The target is the regulatory protein PadR, a PadR family transcriptional regulator from Spiroplasma.

Target sequence: MDVQLKKGVIELVILKMLNKQDMYGYEINNQINTRLEINKSTVYAILQKLIINNYCEIFIGELSDGPIRKYYRLTEKGKAYLENLEGEWKKFMHKVQDLLKCDY

Starting minibinder: GETLEEKLRALTEEAADRFANIEEVEHAEIGLEIIKDFFEDDKEHYGEDSPEAEEDRVAIAIAERAIALAKAAQ

Modelled complex:
């Protein structure tokens, strides 16, 4: 799979995960890496992009009775970006599905 | 072939070339902080001497030297 296409899909996945719950670095990498075998450096790069663009932010907190950690969460801009990105992805997937249904 | 130190130096210089301006240096510092966060998490989950923590430690060293070289070149 092309690296740029792969990174776009992983970005969408990370955004969806953070929209569901705030997560710390280990959780993000562990969930992605066990399923998609993505280098940790790719996860770093995506999170860096999201923070630079103010789609994501880090906060210091304690979720449950665990230790104090640095967590990642979506900003309002990040949630809007996710909605747009997911919409574009769905449109693309519908076009691909239509093409795959063509008689050739 | 190349020693580990030579490989690290080459990678560090390559990274510094990518961060030639002040905004790119500031963006690289954000990336470094993310790696440091992962390093603390990985030490907790895998142990300080684990391959996972060592991977992060190496990435931190590379990023720190690349940023320092880029700043010195400005």
């Amino acid at each position: 799979m092309d690296v740029q296409l792969k990174k776009g899909v992983i970005e969408l996945v990370i955004l969806k995960m953070l929209n569901k719950q705030d997560m710390y670095g280990y959780e993000i990498n562990n969930q992605i890496n066990t399923r998609l075998e993505i280098n940790k450096s790719t996860v770093y790069a995506i999170l860096q992009k999201l923070i630079i663009n103010n789609y994501c932010e880090i906060f210091i907190g304690e979720l449950s009775d665990g230790p104090i950690r640095k967590y990642y969460r979506l900003t309002e801009k990040g949630k809007a970006y996710l909605e747009n990105l997911e919409g574009e992805w769905k449109k693309f997937m519908h076009k691909v599905q239509d093409l795959l249904k063509c008689d050739y | 072939g190349e020693t580990l130190e030579e490989k690290l130096r080459a990678l560090t210089e390559e990274a510094a070339d990518r961060f030639a301006n002040i905004e790119e240096v500031e963006h690289a510092e954000i990336g470094l902080e993310i790696i440091k966060d992962f390093f603390e998490d990985d030490k907790e989950h895998y142990g300080e001497d684990s391959p996972e923590a060592e991977e992060d430690r190496v990435a931190i060293a590379i990023a720190e030297r690349a940023i320092a070289l880029a700043k010195a070149a400005q």

Every structure and binding outcome here is a computed prediction, and nothing has been measured.

We begin with I34N+E55L. The binder's Ile34, on helix 2, lies against the target's Tyr44, Leu47, Gln48 and Ile51, while its Glu55, on helix 3, forms a salt bridge with the target's Lys40. Once these mutations are introduced, the predicted interaction weakens sharply. No reliable pose emerges. Either a polar group in a greasy patch or the missing charge could be responsible.

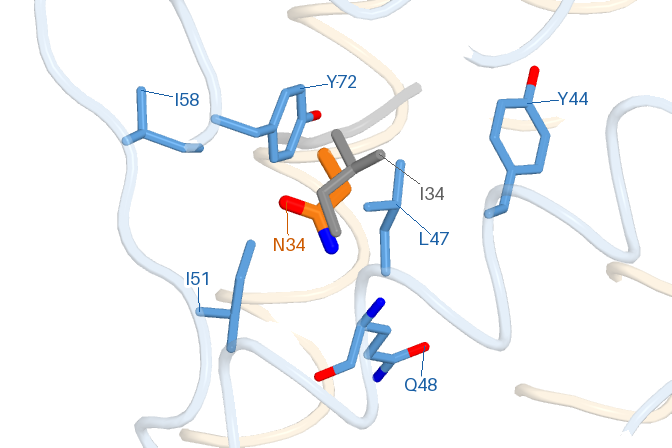
I34N is shown near the target's Tyr44, Leu47, Gln48 and Ile51, with the old side chain gray, the new one orange and target residues blue. Dashes in these pictures mark polar contacts in a single prediction; some don't hold up in repeat predictions, and the text doesn't count them.

Now take I35T+D41E, both on helix 2. Ile35 touches the target's Tyr44, and Asp41 rests against the target's Tyr24 and Tyr26, hydrogen bonding to the backbone of Gly25 and Tyr26. Owing to this pair, the modelled complex weakens. Both new residues keep those contacts, though the binder's Asp37 loses a hydrogen bond to the target's Tyr72. Threonine may offer Tyr44 too little nonpolar surface.

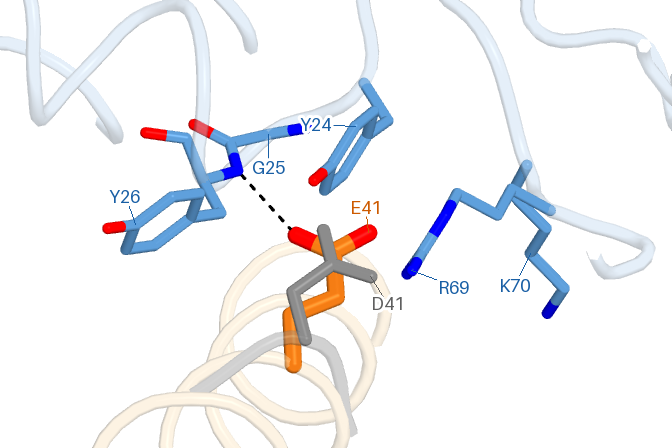
D41E is shown with the target's Tyr24, Gly25 and Tyr26.

D37E lengthens that helix 2 aspartate, which packs and pairs with the target's Lys70 besides bonding to Tyr72. With it introduced, predicted affinity falls. Glu37 holds Lys70 but not Tyr72, and its extra length may simply fit poorly beside this strand.

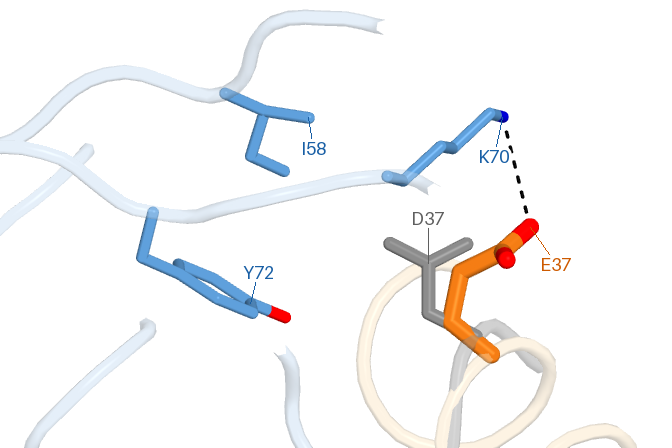
D37E is shown with the target's Lys70 and Tyr72.

Next is D41E alone, at the aspartate that meets the target's Tyr24, Gly25 and Tyr26. The predicted affinity it confers exceeds that of the baseline, so we carry it forward. Glu41 retains both tyrosines and the backbone bond to Tyr26. The contacts don't explain the gain, but the binder's Asp37 again lets go of Tyr72, so that bond seems dispensable. The earlier pair's loss now points to I35T.

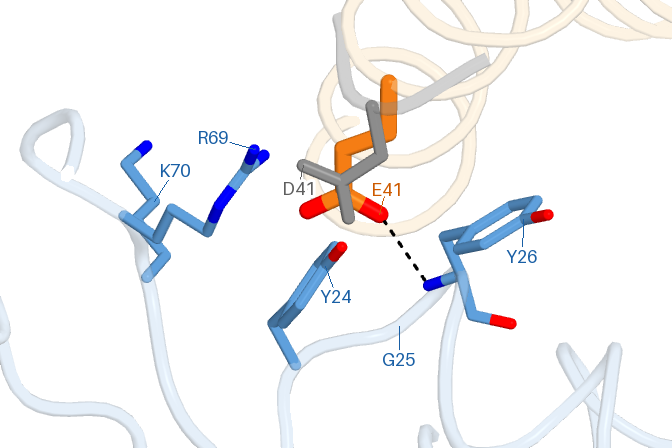
D41E is shown beside the target's Tyr24, Gly25 and Tyr26.

In V25I+I35R, both on helix 2, Val25 has no lasting target contact and Ile35 leans on the target's Tyr44. In our computational screen, this mutant is predicted to bind far more weakly. Arg35 still reaches Tyr44, but the pose shifts, and the binder's His45 and Asp56 lose hydrogen bonds to the target's Tyr24 and Tyr44. A long, charged side chain may crowd this spot.

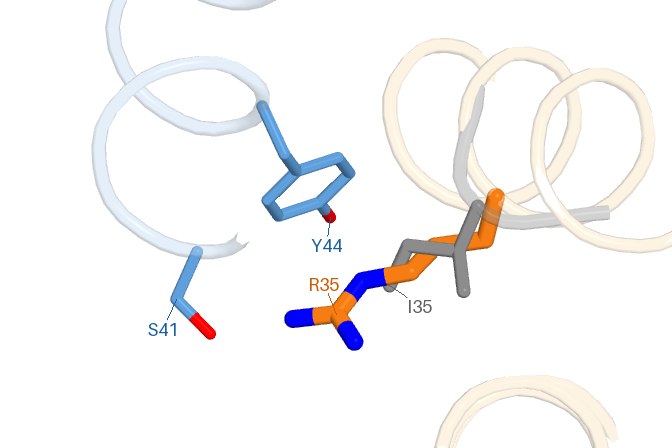
I35R is shown with the target's Ser41 and Tyr44.

G31H+I34E+H45I also stays on helix 2. Gly31 grazes the target's Gln48, Ile34 fills the patch around Leu47, and His45 bonds to the target's Tyr24 and touches Tyr26. Once all three are introduced, the predicted interaction weakens greatly, with no dependable pose. Burying a charge at position 34 is a plausible cause, though the other mutations may contribute.

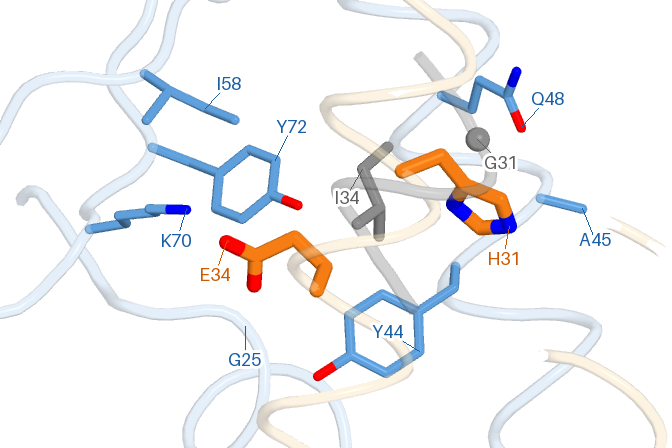
I34E and G31H are shown near the target's Tyr44, Ala45 and Gln48.

Consider F38Y+E41V+D42N, on the same helix. Phe38 nestles among the target's Gly25, Asn29, Lys40, Val43, Tyr44 and Leu47. Glu41 bonds to the backbone of the target's Tyr26, and Asp42 pairs with Lys40. Owing to these mutations, the modelled complex weakens drastically and cannot be placed with confidence. A hydroxyl in a snug pocket and the removal of two acids could each do harm.

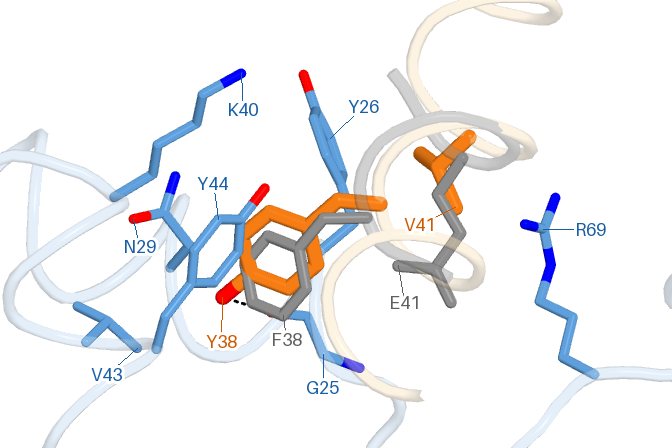
F38Y and E41V are shown with the target's Gly25, Tyr26, Lys40 and Tyr44.

E52K changes a helix 3 glutamate that has a backbone hydrogen bond with the target's Lys40. With it introduced, predicted affinity falls steeply, and no trustworthy pose remains. The binder surrounds Lys40 with acids, so a positive charge here probably repels it.

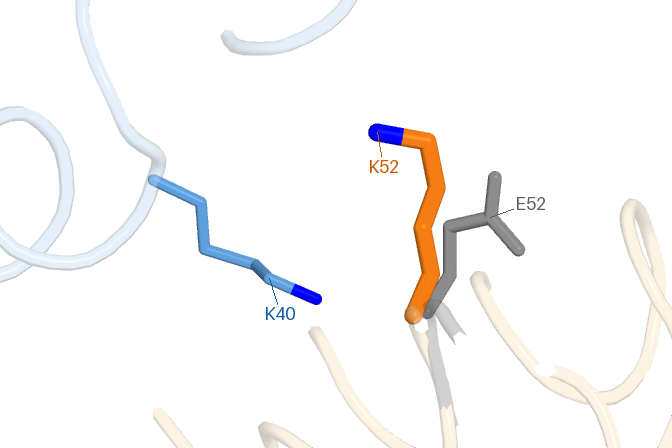
E52K is shown with the target's Lys40.

In R18G+H27N, Arg18 sits in a loop without steady target contact. His27, on helix 2, touches the target's Ile52 and has a backbone hydrogen bond with Gln48. The predicted affinity conferred by this pair exceeds the baseline's, and we keep both. Asn27 preserves those contacts, the pose shifts, and the binder's Phe38 leaves the target's Asn29. Nothing there explains the gain or tells us which mutation provides it.

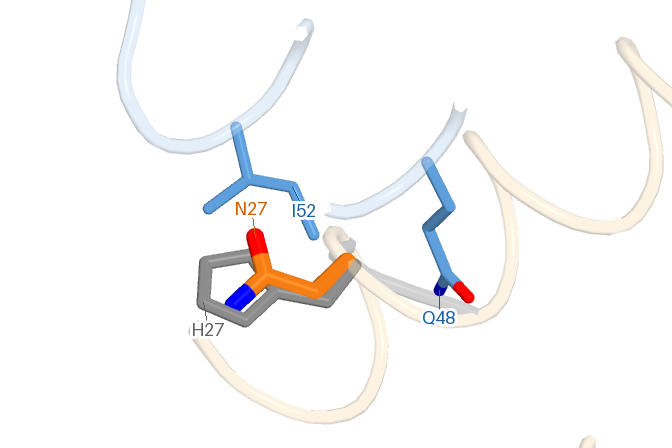
H27N is shown with the target's Gln48 and Ile52.

Then comes I22K+Y46E+I62V. Tyr46, on helix 2, lies against the target's Tyr26, while Ile22 on helix 2 and Ile62 on helix 3 have no steady partners on the target. Our screen predicts stronger binding, making this mutant the baseline. Glu46 keeps the packing and adds a hydrogen bond to Tyr26. That may help, although we cannot separate it from the other two mutations.

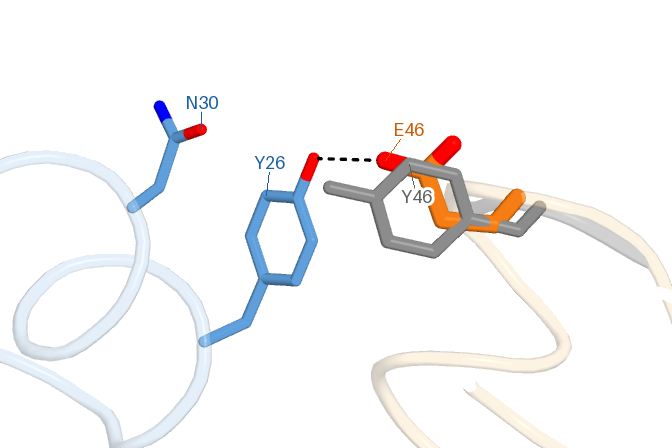
Y46E is shown with the target's Tyr26 and Asn30.

D37G removes the side chain that packs and pairs with the target's Lys70. Once it is introduced, the predicted interaction persists about unaltered, and the baseline stays. Gly37 hardly reaches Lys70, but the binder's Thr3, Ile30 and Glu33 pick up the target's Ser41, Gln48 and Ile58, respectively, perhaps compensating.

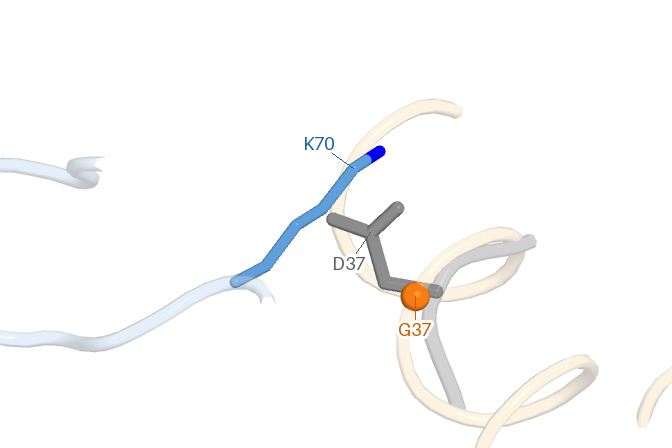
D37G is shown with the target's Lys70.

I30V+I35R changes the helix 2 isoleucines that touch the target's Ile51 and Tyr44, respectively. Owing to this pair, the modelled complex weakens greatly. Both contacts survive, but Leu4 on the binder's first helix loses Tyr44. Arginine may be disturbing the packing around that ring.

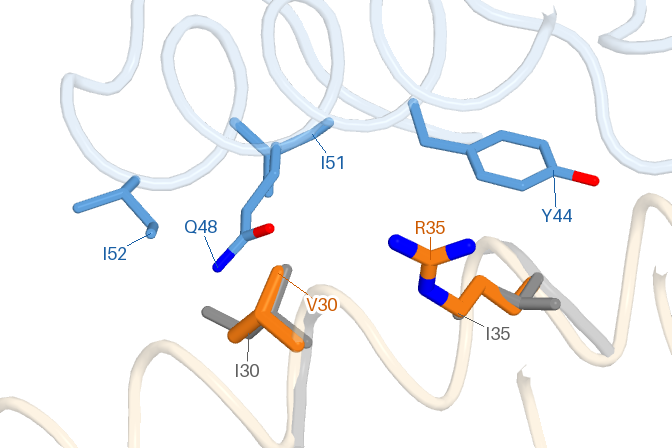
I30V and I35R are shown with the target's Tyr44, Gln48, Ile51 and Ile52.

D56T replaces a helix 3 aspartate that forms a salt bridge with the target's Lys40 and a hydrogen bond with Tyr44. With it introduced, predicted affinity falls sharply. Thr56 has no stable partner, and the binder's Glu52 and Glu55 lose contacts with Lys40, while helix 1 gains some nearby. The negative charge probably helps anchor helix 3.

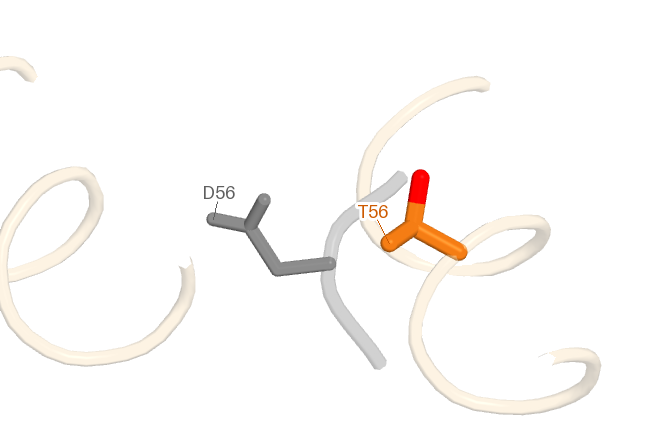
D56T is shown with the old binder laid onto the new pose.

Now combine I35R+K36R+D56T. Ile35 touches the target's Tyr44, neighboring Lys36 has no steady target contact, and Asp56 holds the target's Lys40 and Tyr44. The predicted affinity conferred by this trio trails the baseline's, though by less than with D56T alone. Arg35 stays on Tyr44 as the binder's Leu4 leaves it. Thr56 now hydrogen bonds to both Lys40 and Tyr44, which may soften the loss of the salt bridge.

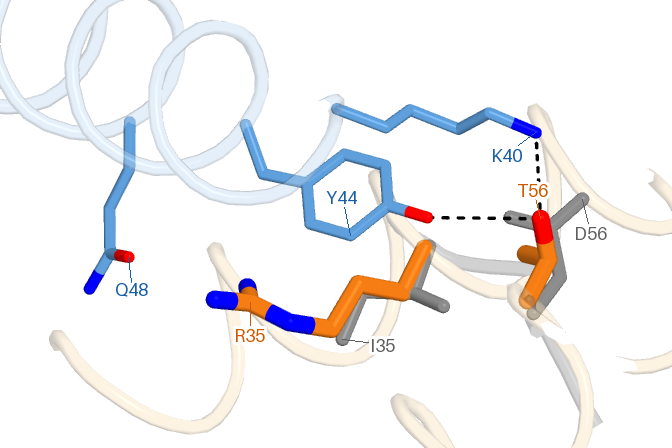
D56T and I35R are shown with the target's Lys40, Tyr44 and Gln48.

I30V by itself trims the side chain resting on the target's Ile51. Our screen predicts essentially unchanged binding, and we stay with isoleucine. Valine still reaches Ile51, so the large loss with I30V+I35R probably comes from the arginine.

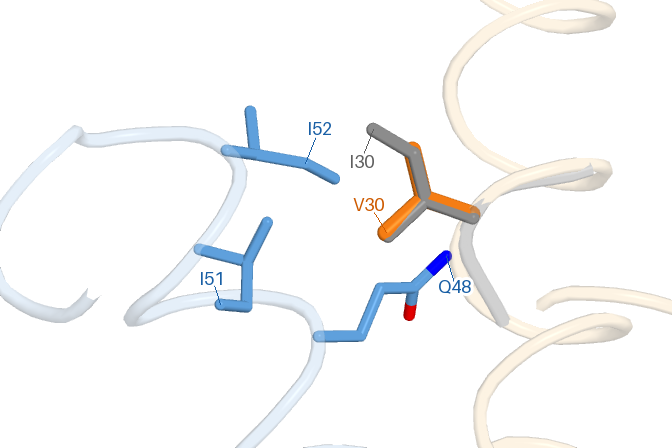
I30V is shown with the target's Gln48, Ile51 and Ile52.

In A10I+I35R+D37G, Ala10 on helix 1 has no steady target contact, Ile35 meets the target's Tyr44, and Asp37 pairs with Lys70. Once these are introduced, the predicted interaction weakens. The binder's Glu33 takes up Lys70 and Arg35 still touches Tyr44, but its Leu4 and Phe38 both lose that ring. Since D37G alone is neutral, arginine is again the likely cause.

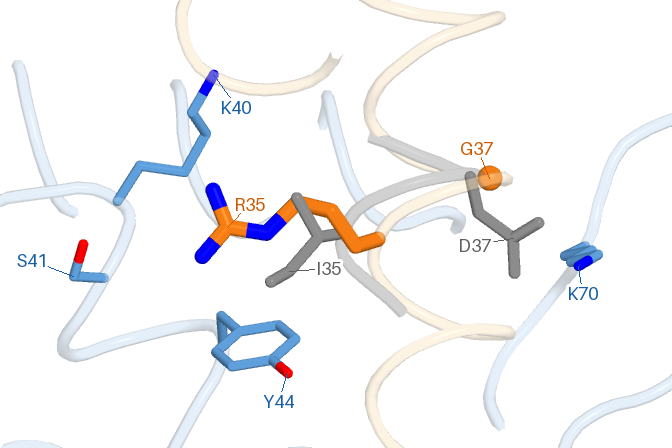
I35R and D37G are shown with the target's Lys40, Tyr44 and Lys70.

T12A+D37G alters Thr12, a helix 1 residue without lasting target contact, and Asp37, the partner of the target's Lys70. With these in place, the modelled complex stays about as strong as before, and the baseline stands. Gly37 only brushes Lys70, while the binder's Leu4, Ile30 and Glu33 gain contacts that may again make up the difference.

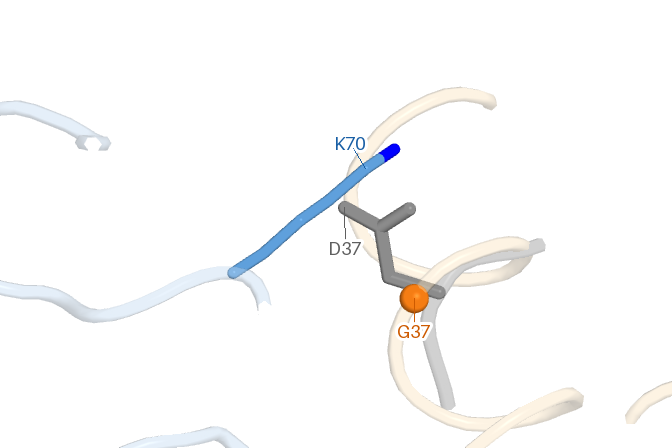
D37G is shown beside the target's Lys70.

Our best design therefore carries R18G+I22K+H27N+D41E+Y46E+I62V. It has a confidently modelled interface and is predicted to bind far better than the start.

Final sequence: GETLEEKLRALTEEAADGFANKEEVENAEIGLEIIKDFFEEDKEHEGEDSPEAEEDRVAIAVAERAIALAKAAQ

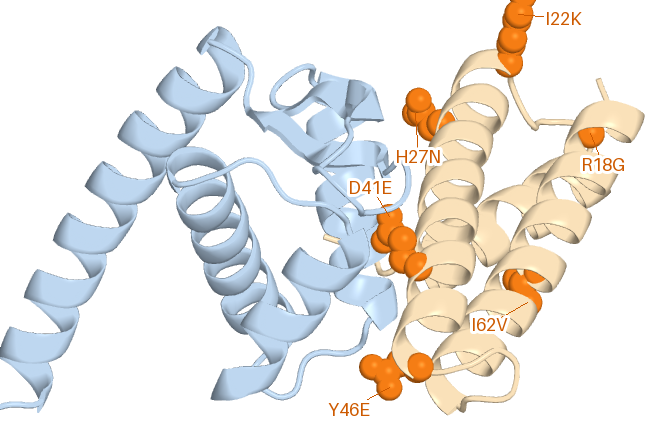
The final complex is shown with the target pale blue, the binder pale orange and the side chains that differ from the start as orange spheres.

So what does this target want? The predictions favor a nonpolar core, with the binder's Ile34, Ile35 and Phe38 against the target's helix around Tyr44 and Leu47, and isoleucine or valine at binder position 30. They favor acids around the target's Lys40, supplied by Asp42, Glu52, Glu55 and Asp56, with the clearest evidence for positions 52 and 56. At the target's Tyr24 and Tyr26, they favor the binder's Glu41, accompanied in the best design by His45 and Glu46 as hydrogen-bonding partners.

Binder position 37 tolerates aspartate or glycine, but glutamate fares worse. Above all, the predictions argue against lysine at 52, threonine at 56, and polar or charged replacements at 34 and 35, although those two core positions were only ever changed alongside others.